Minibinder variants against the putative N-acetyltransferase YjaB

Target, YjaB: MIKRLESFEIEEVMDIWLETNISAHSFIPKNYWIKNYNIVKEQYLPVSTTFVYKENDIIKGFISIVDDSFIGALFVLEEYHRQGIGKKLVNYCKSQYSTLELGVYTENISAVNFYKDCDFLIKKEQINEDSSYKEYIMSWIK

Starting binder: MKTIPELLRELERHPGFPAIMLEILRRLEERIARRPTEADIRLLARVREYLRQKFEEFMRMPGQQ

A model of the two together, with the target as the first chain:
């Protein structure tokens, strides 16, 4: 079941955020994610609209939408990968919004392919001004 | 003495920063809806892209791998 995040669920969502980032980015020191935990929890997460995939009283993934249009985060716990949860979260957002957009680094082939499978199109390619890496801006319009 | 970029990075971590940026976006969207101007449309695009990159930095990344 997909539903809007409730206040009592915030720490469970933040645990997913932390665990997933530490696991997925093993070359990045864990301290980077721990240092940013409170800023994400207290400042960035609350201003986004977050939906959770919850099954058997467990949050298995979430998606955060910012400015009613761009995907700020999409995370699924690794043990629940390949069960279509990410696509279900994106499809739920397609029912809630008329456009969805995000940046994906061009080297992240799996993410690019995931969003293409969700019917996103590459809108343009640019250099991310903060990281200096190339990224696609990918979008879906209803 | 901190450089301008260092000061901006500190601002981005202060309480209320993303909420203020979203309020700015909301007000620009409302102003454009009433009377669109090329300058306001360009400003909205720049503020939206800046905020998108900040959410990418803090929520999904570095590098979103």
């Amino acid at each position: 079941m997909i539903k809007r995040l409730e206040s009592f669920e915030i720490e469970e969502v933040m645990d997913i955020w932390l665990e997933t980032n530490i696991s997925a980015h093993s070359f990045i020191p864990k301290n980077y994610w721990i240092k940013n935990y409170n800023i994400v929890k207290e400042q960035y997460l609350p201003v986004s609209t977050t939906f959770v995939y919850k099954e058997n009283d467990i949050i298995k993934g979430f998606i955060s939408i910012v400015d009613d249009s761009f995907i700020g985060a999409l995370f699924v716990l690794e043990e629940y990968h390949r069960q279509g949860i990410g696509k279900k979260l994106v499809n739920y957002c397609k029912s809630q919004y008329s456009t969805l957009e995000l940046g994906v680094y061009t080297e992240n082939i799996s993410a690019v392919n995931f969003y293409k499978d969700c019917d996103f199109l590459i809108k343009k390619e640019q250099i991310n001004e903060d990281s200096s890496y190339k990224e696609y801006i990918m979008s879906w319009i209803k | 003495m901190k450089t301008i970029p260092e000061l901006l990075r500190e601002l981005e971590r202060h309480p209320g920063f993303p909420a203020i940026m979203l309020e700015i976006l909301r007000r620009l969207e409302e102003r454009i809806a009433r009377r669109p101007t090329e300058a306001d449309i360009r400003l909205l695009a720049r503020v939206r892209e800046y905020l998108r990159q900040k959410f990418e930095e803090f929520m999904r990344m570095p590098g979103q791998q």

Nothing here is measured: all structures and effects on binding are a model's predictions.

Step 1. P18->E replaces a proline in binder helix 2 that rests against target Q43 and Y44. Per the model, it probably lowers affinity sharply, so the starting design remains the incumbent. The variant cannot be placed reliably on the target. A charged side chain is likely a poor substitute for a compact nonpolar ring beside a tyrosine.

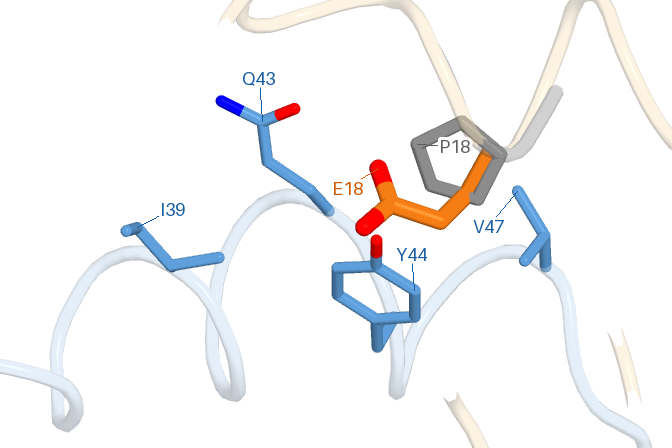
P18->E overlaid on the incumbent's pose, with the old side chain gray, the new one orange, and target I39, Q43, Y44 and V47 blue. In every panel, a dashed line is a polar contact in that particular model; the discussion ignores those that don't recur across predictions.

Step 2. Q64->K alters the binder's tail, where the backbone hydrogen-bonds to target N108. Built from the incumbent, the variant is predicted to bind neither more nor less tightly, and is dropped. The lysine finds no lasting partner, which suggests that bond matters little.

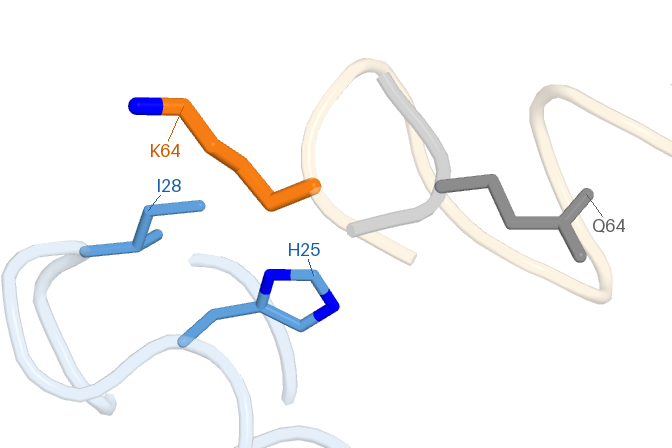
Q64->K near target H25 and I28, with the old binder overlaid on the new pose.

Step 3. M61->A shortens a tail residue that grazes target Y32, W33 and Y105. Predicted call: no difference, so methionine stays. The alanine sits against target W33 and binder Q64 reaches target H25, apparently an even trade.

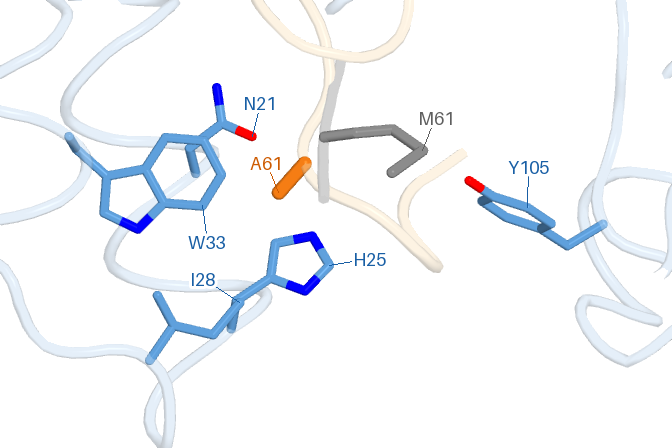
M61->A with target N21, H25, I28, W33 and Y105.

Step 4. R52->E reverses a charge in binder helix 3, where arginine lies against target F70 and forms a salt bridge with target E135. With it in place, the modelled binder falls far short of the incumbent, and it is discarded. No dependable pose emerges. Repulsion from target E101 and E135 is the likely cause.

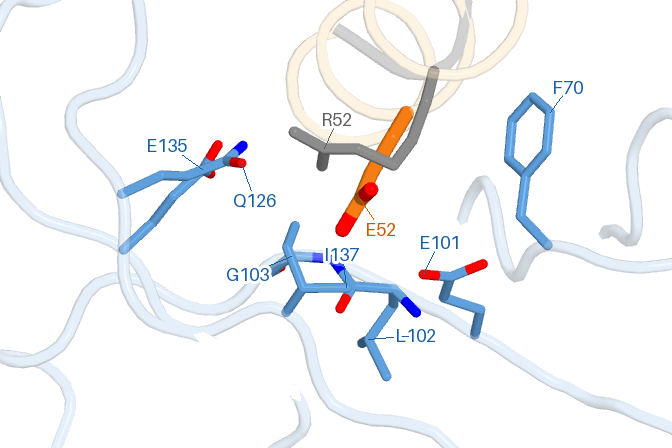
R52->E overlaid on the incumbent's pose, near target F70, E101, E135 and I137.

Step 5. P18->W puts a large aromatic where proline meets target Q43 and Y44. It seems to diminish predicted affinity and is rejected. Tryptophan contacts target Y44 and V47, while binder R13, G16 and F58 lose or swap partners. Since glutamate also fares badly, the site probably needs compactness as well as nonpolar character.

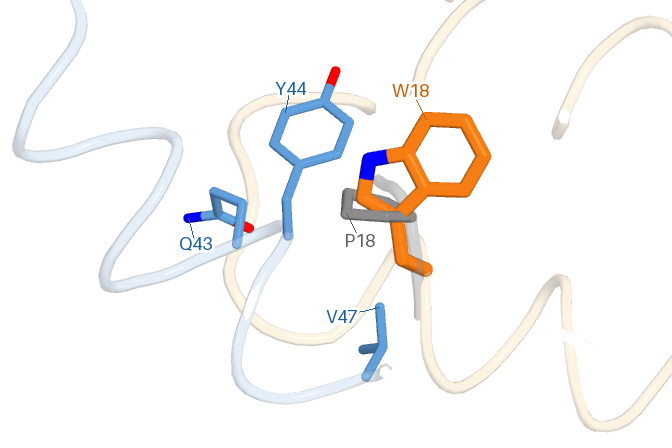
P18->W with target Q43, Y44 and V47.

Step 6. F58->V trims a helix 3 ring that touches target N36, I39 and Y44. According to the model, affinity probably does not change, and phenylalanine stays. Valine keeps only the Y44 contact; binder R13 loses its hold on target N36 and I39, while binder E56 gains a hydrogen bond to the target G103 backbone. Covering Y44 may be enough here.

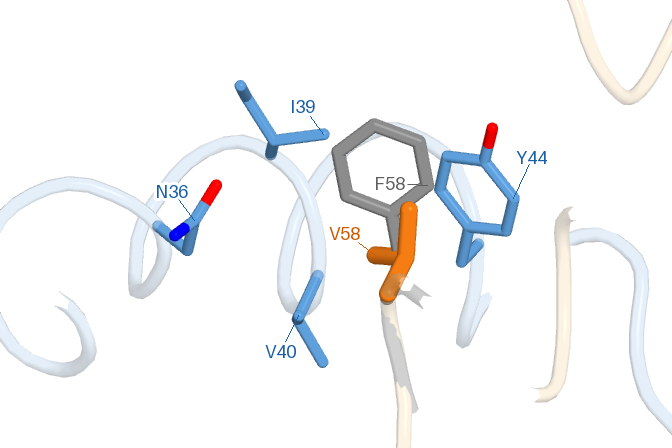
F58->V with target N36, I39, V40 and Y44.

Step 7. G63->F adds a ring to a tail position that skims target Y105. The resulting variant is computed to be no stronger or weaker than the incumbent, and is set aside. Phenylalanine only brushes target H25 and N108, so it probably buries little surface.

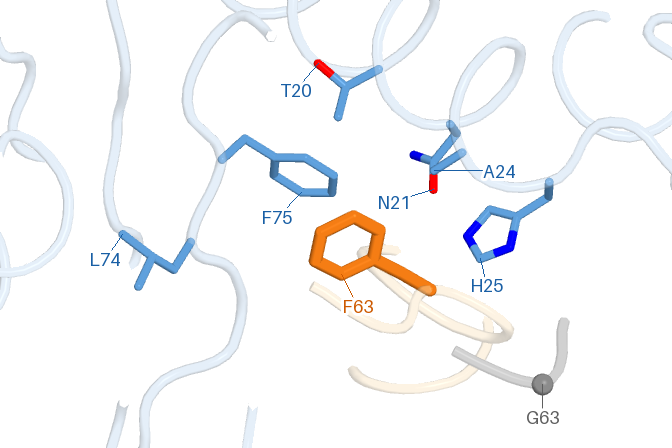
G63->F near target A24, H25, L74 and F75, with the old binder overlaid on the new pose.

Step 8. F17->N changes the loop residue just before helix 2, in glancing contact with target Q43 and Y44. Predicted call: far better, making this the new incumbent. Asparagine itself hardly reaches Q43, but the binder G16 backbone moves its hydrogen bond from target Q43 to Y44. Binder K54 and L51 settle against target Y44 and V66, respectively, while binder R13 releases target N36 and I39. The benefit looks indirect: asparagine often caps the start of a helix, and may help the loop seat its neighbours.

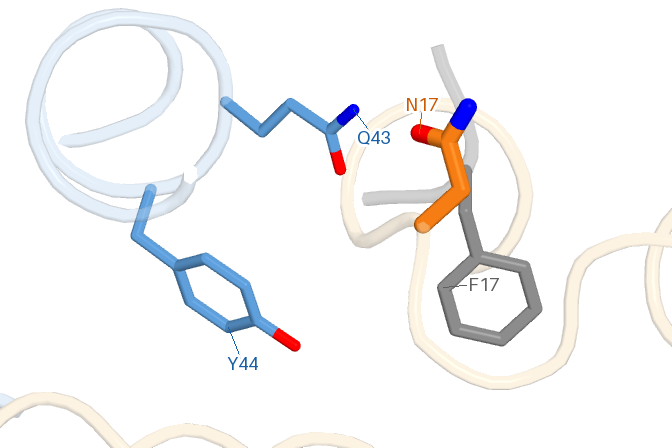
F17->N with target Q43 and Y44.

Step 9. L22->R puts a charge where a helix 2 leucine covers target V47, V66 and D67. With arginine there, the binder is predicted to underperform the incumbent by a wide margin, so leucine stays. Only the V47 contact survives, and no salt bridge forms with D67. The valine patch likely favors a nonpolar partner.

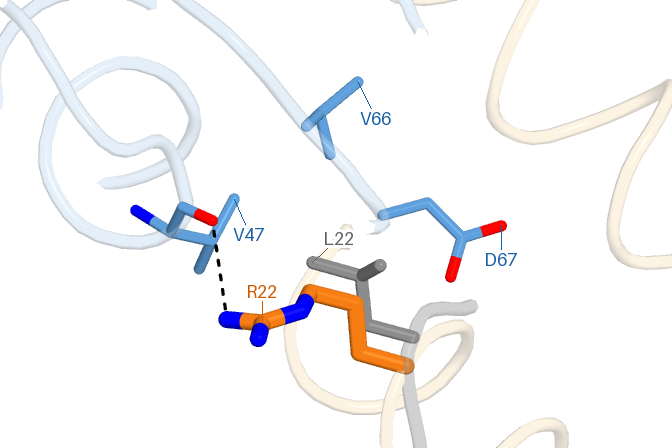
L22->R with target V47, V66 and D67.

Step 10. G63->K replaces the tail glycine, now lightly touching target N108. It seems to leave modelled affinity intact and is not kept. Lysine makes no persistent contact and presumably faces solvent.

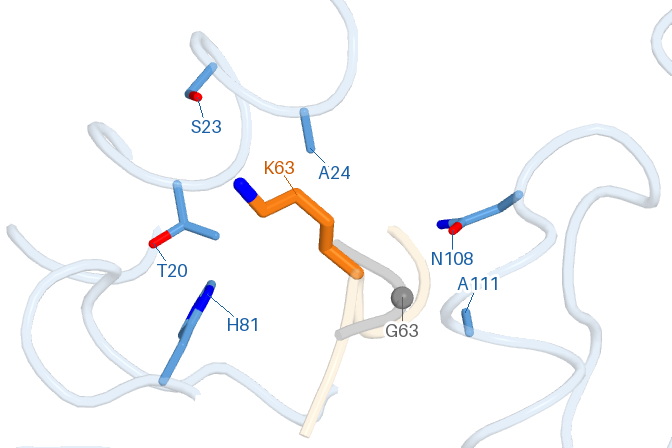
G63->K with target A24, H81, N108 and A111.

Step 11. E29->Q neutralizes a helix 2 acid lying near the similarly charged target D67. The model expects no real change in affinity, and the incumbent stands. Glutamine only grazes D67, and the repulsion it removes is probably mild.

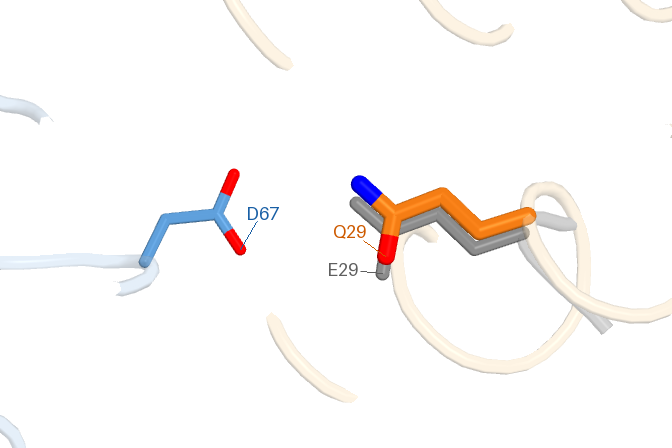
E29->Q with target D67.

Step 12. G63->D introduces an acid where glycine skims target N108. Derived from the incumbent, this variant is predicted to bind about equally, and goes no further. Aspartate hydrogen-bonds to N108, binder L51 reaches target F70, and binder L22 loses target V66. An exposed hydrogen bond may gain little over one made with water.

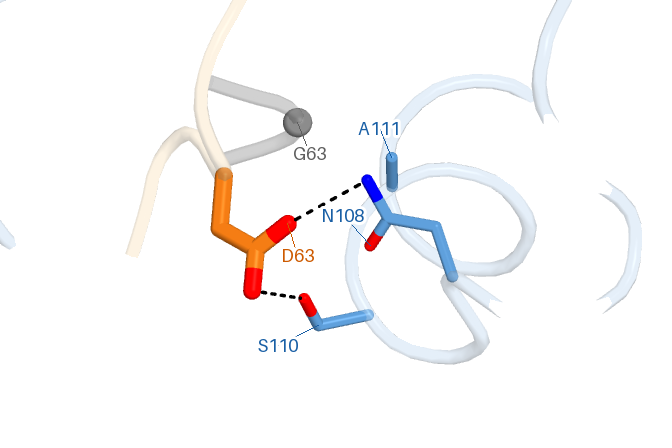
G63->D with target N108, S110 and A111.

Step 13. L51->Q swaps a helix 3 leucine resting on target V66 for an amide. Predicted call: far worse, so leucine is retained. The model finds no trustworthy placement. A polar group probably spoils the hydrophobic contact, and could also disturb packing between the binder's helices.

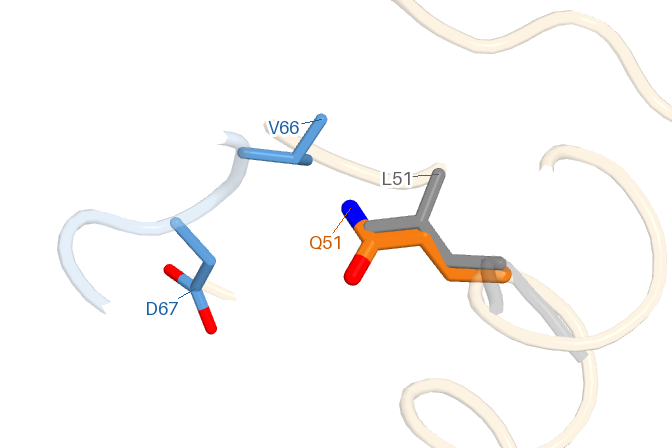
L51->Q with target V66 and D67.

Step 14. E29->N shortens and neutralizes the acid near target D67. With it in place, the binder appears to match the incumbent in the model, and glutamate stays. Asparagine has no stable partner, though binder R48 gains a hydrogen bond to target S69 and a salt bridge to target E101. These extra contacts do not explain the flat result.

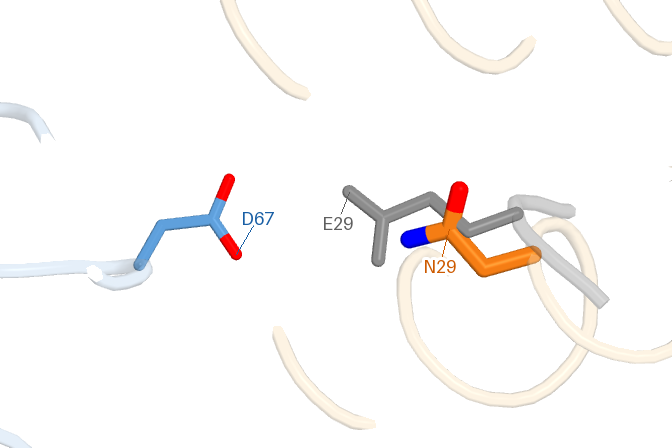
E29->N with target D67.

Step 15. G16->D replaces the loop glycine whose backbone hydrogen-bonds to target Y44. It seems to enhance predicted affinity, and joins F17->N in the incumbent. The bond persists, and distant binder M61 gains contacts with target G72 and L102. Aspartate adds no contact of its own; it may stiffen the loop or complement the partial positive charge at the start of helix 2.

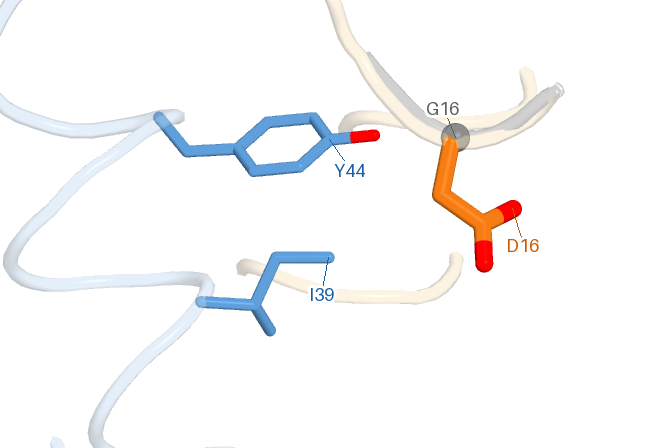
G16->D with target I39 and Y44.

Step 16. L22->F enlarges the side chain lying across target V47, V66 and D67. Per the model, it probably lowers affinity, and it is rejected. Phenylalanine keeps those partners, but the pose shifts: binder F55 leaves target F70 and G72 for S48, and binder R60 loses target N21. Taken with the arginine result, this suggests that leucine's size and shape matter alongside its hydrophobicity.

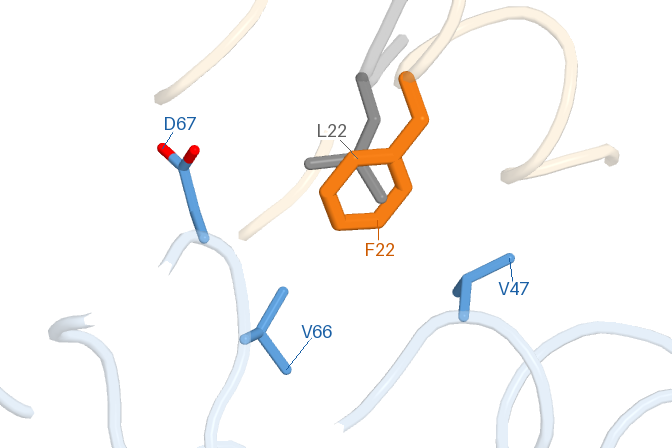
L22->F with target V47, V66 and D67.

Step 17. R60->G removes a side chain just past helix 3 that leans on target N21 and W33. Built from the incumbent, the variant is the stronger predicted binder and takes its place. Glycine only brushes target N21, W33, G72 and F75. However, the binder M59 backbone gains a hydrogen bond to target N21, binder E57 meets target D130, and binder M61 trades target G72, A73 and L102 for V104. Less bulk and a freer backbone plausibly let the tail fit better.

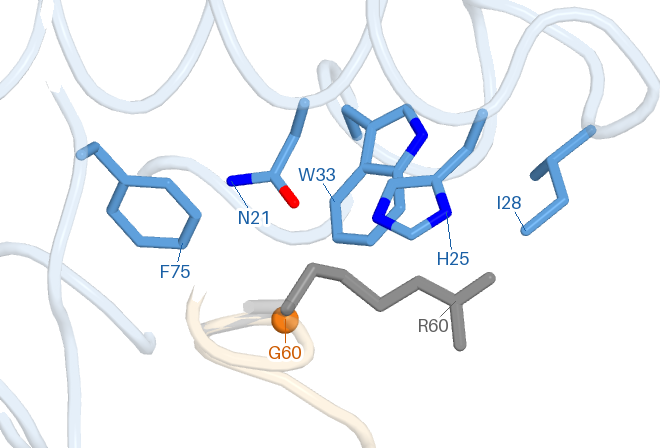
R60->G with target N21, H25, I28, W33 and F75.

The best design overall is G16->D + F17->N + R60->G, predicted to bind far better than the start, with a confidently modelled interface.

Final binder: MKTIPELLRELERHPDNPAIMLEILRRLEERIARRPTEADIRLLARVREYLRQKFEEFMGMPGQQ

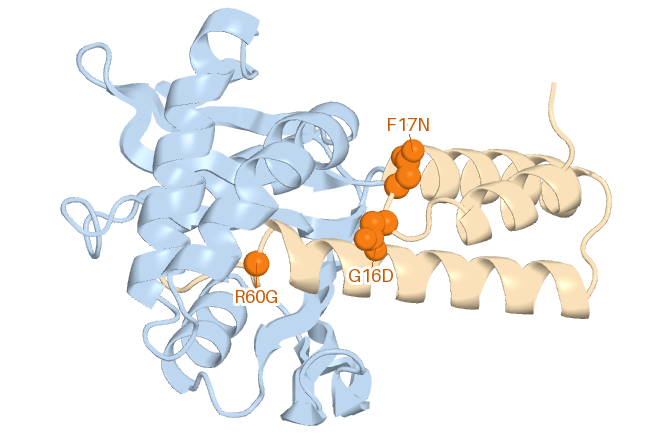
The final complex, with the target pale blue, the binder pale orange and the side chains that differ from the start as orange spheres.

The predictions favor well-fitted nonpolar side chains over target Y44, V47, V66 and F70. On the binder, that means a compact proline at 18 and leucines at 22 and 51. Avoid charge or large aromatics at 18 and 22, and a polar amide at 51. Binder F55 and M59 also cover this surface but are untested, while position 58 accepts either phenylalanine or valine.

The acidic region around target E101 and E135 is predicted to suit arginine at binder 52, so avoid an acid there. Binder R48 similarly pairs with target D67, though no mutation tests it. Neutralizing binder E29 brings no expected benefit.

In the binder's loops, the model prefers aspartate at 16, asparagine at 17 and glycine at 60, probably because they help neighbouring residues and the backbone sit against the target. The substitutions tried at tail positions 61, 63 and 64 make little predicted difference, even when they add a hydrogen bond.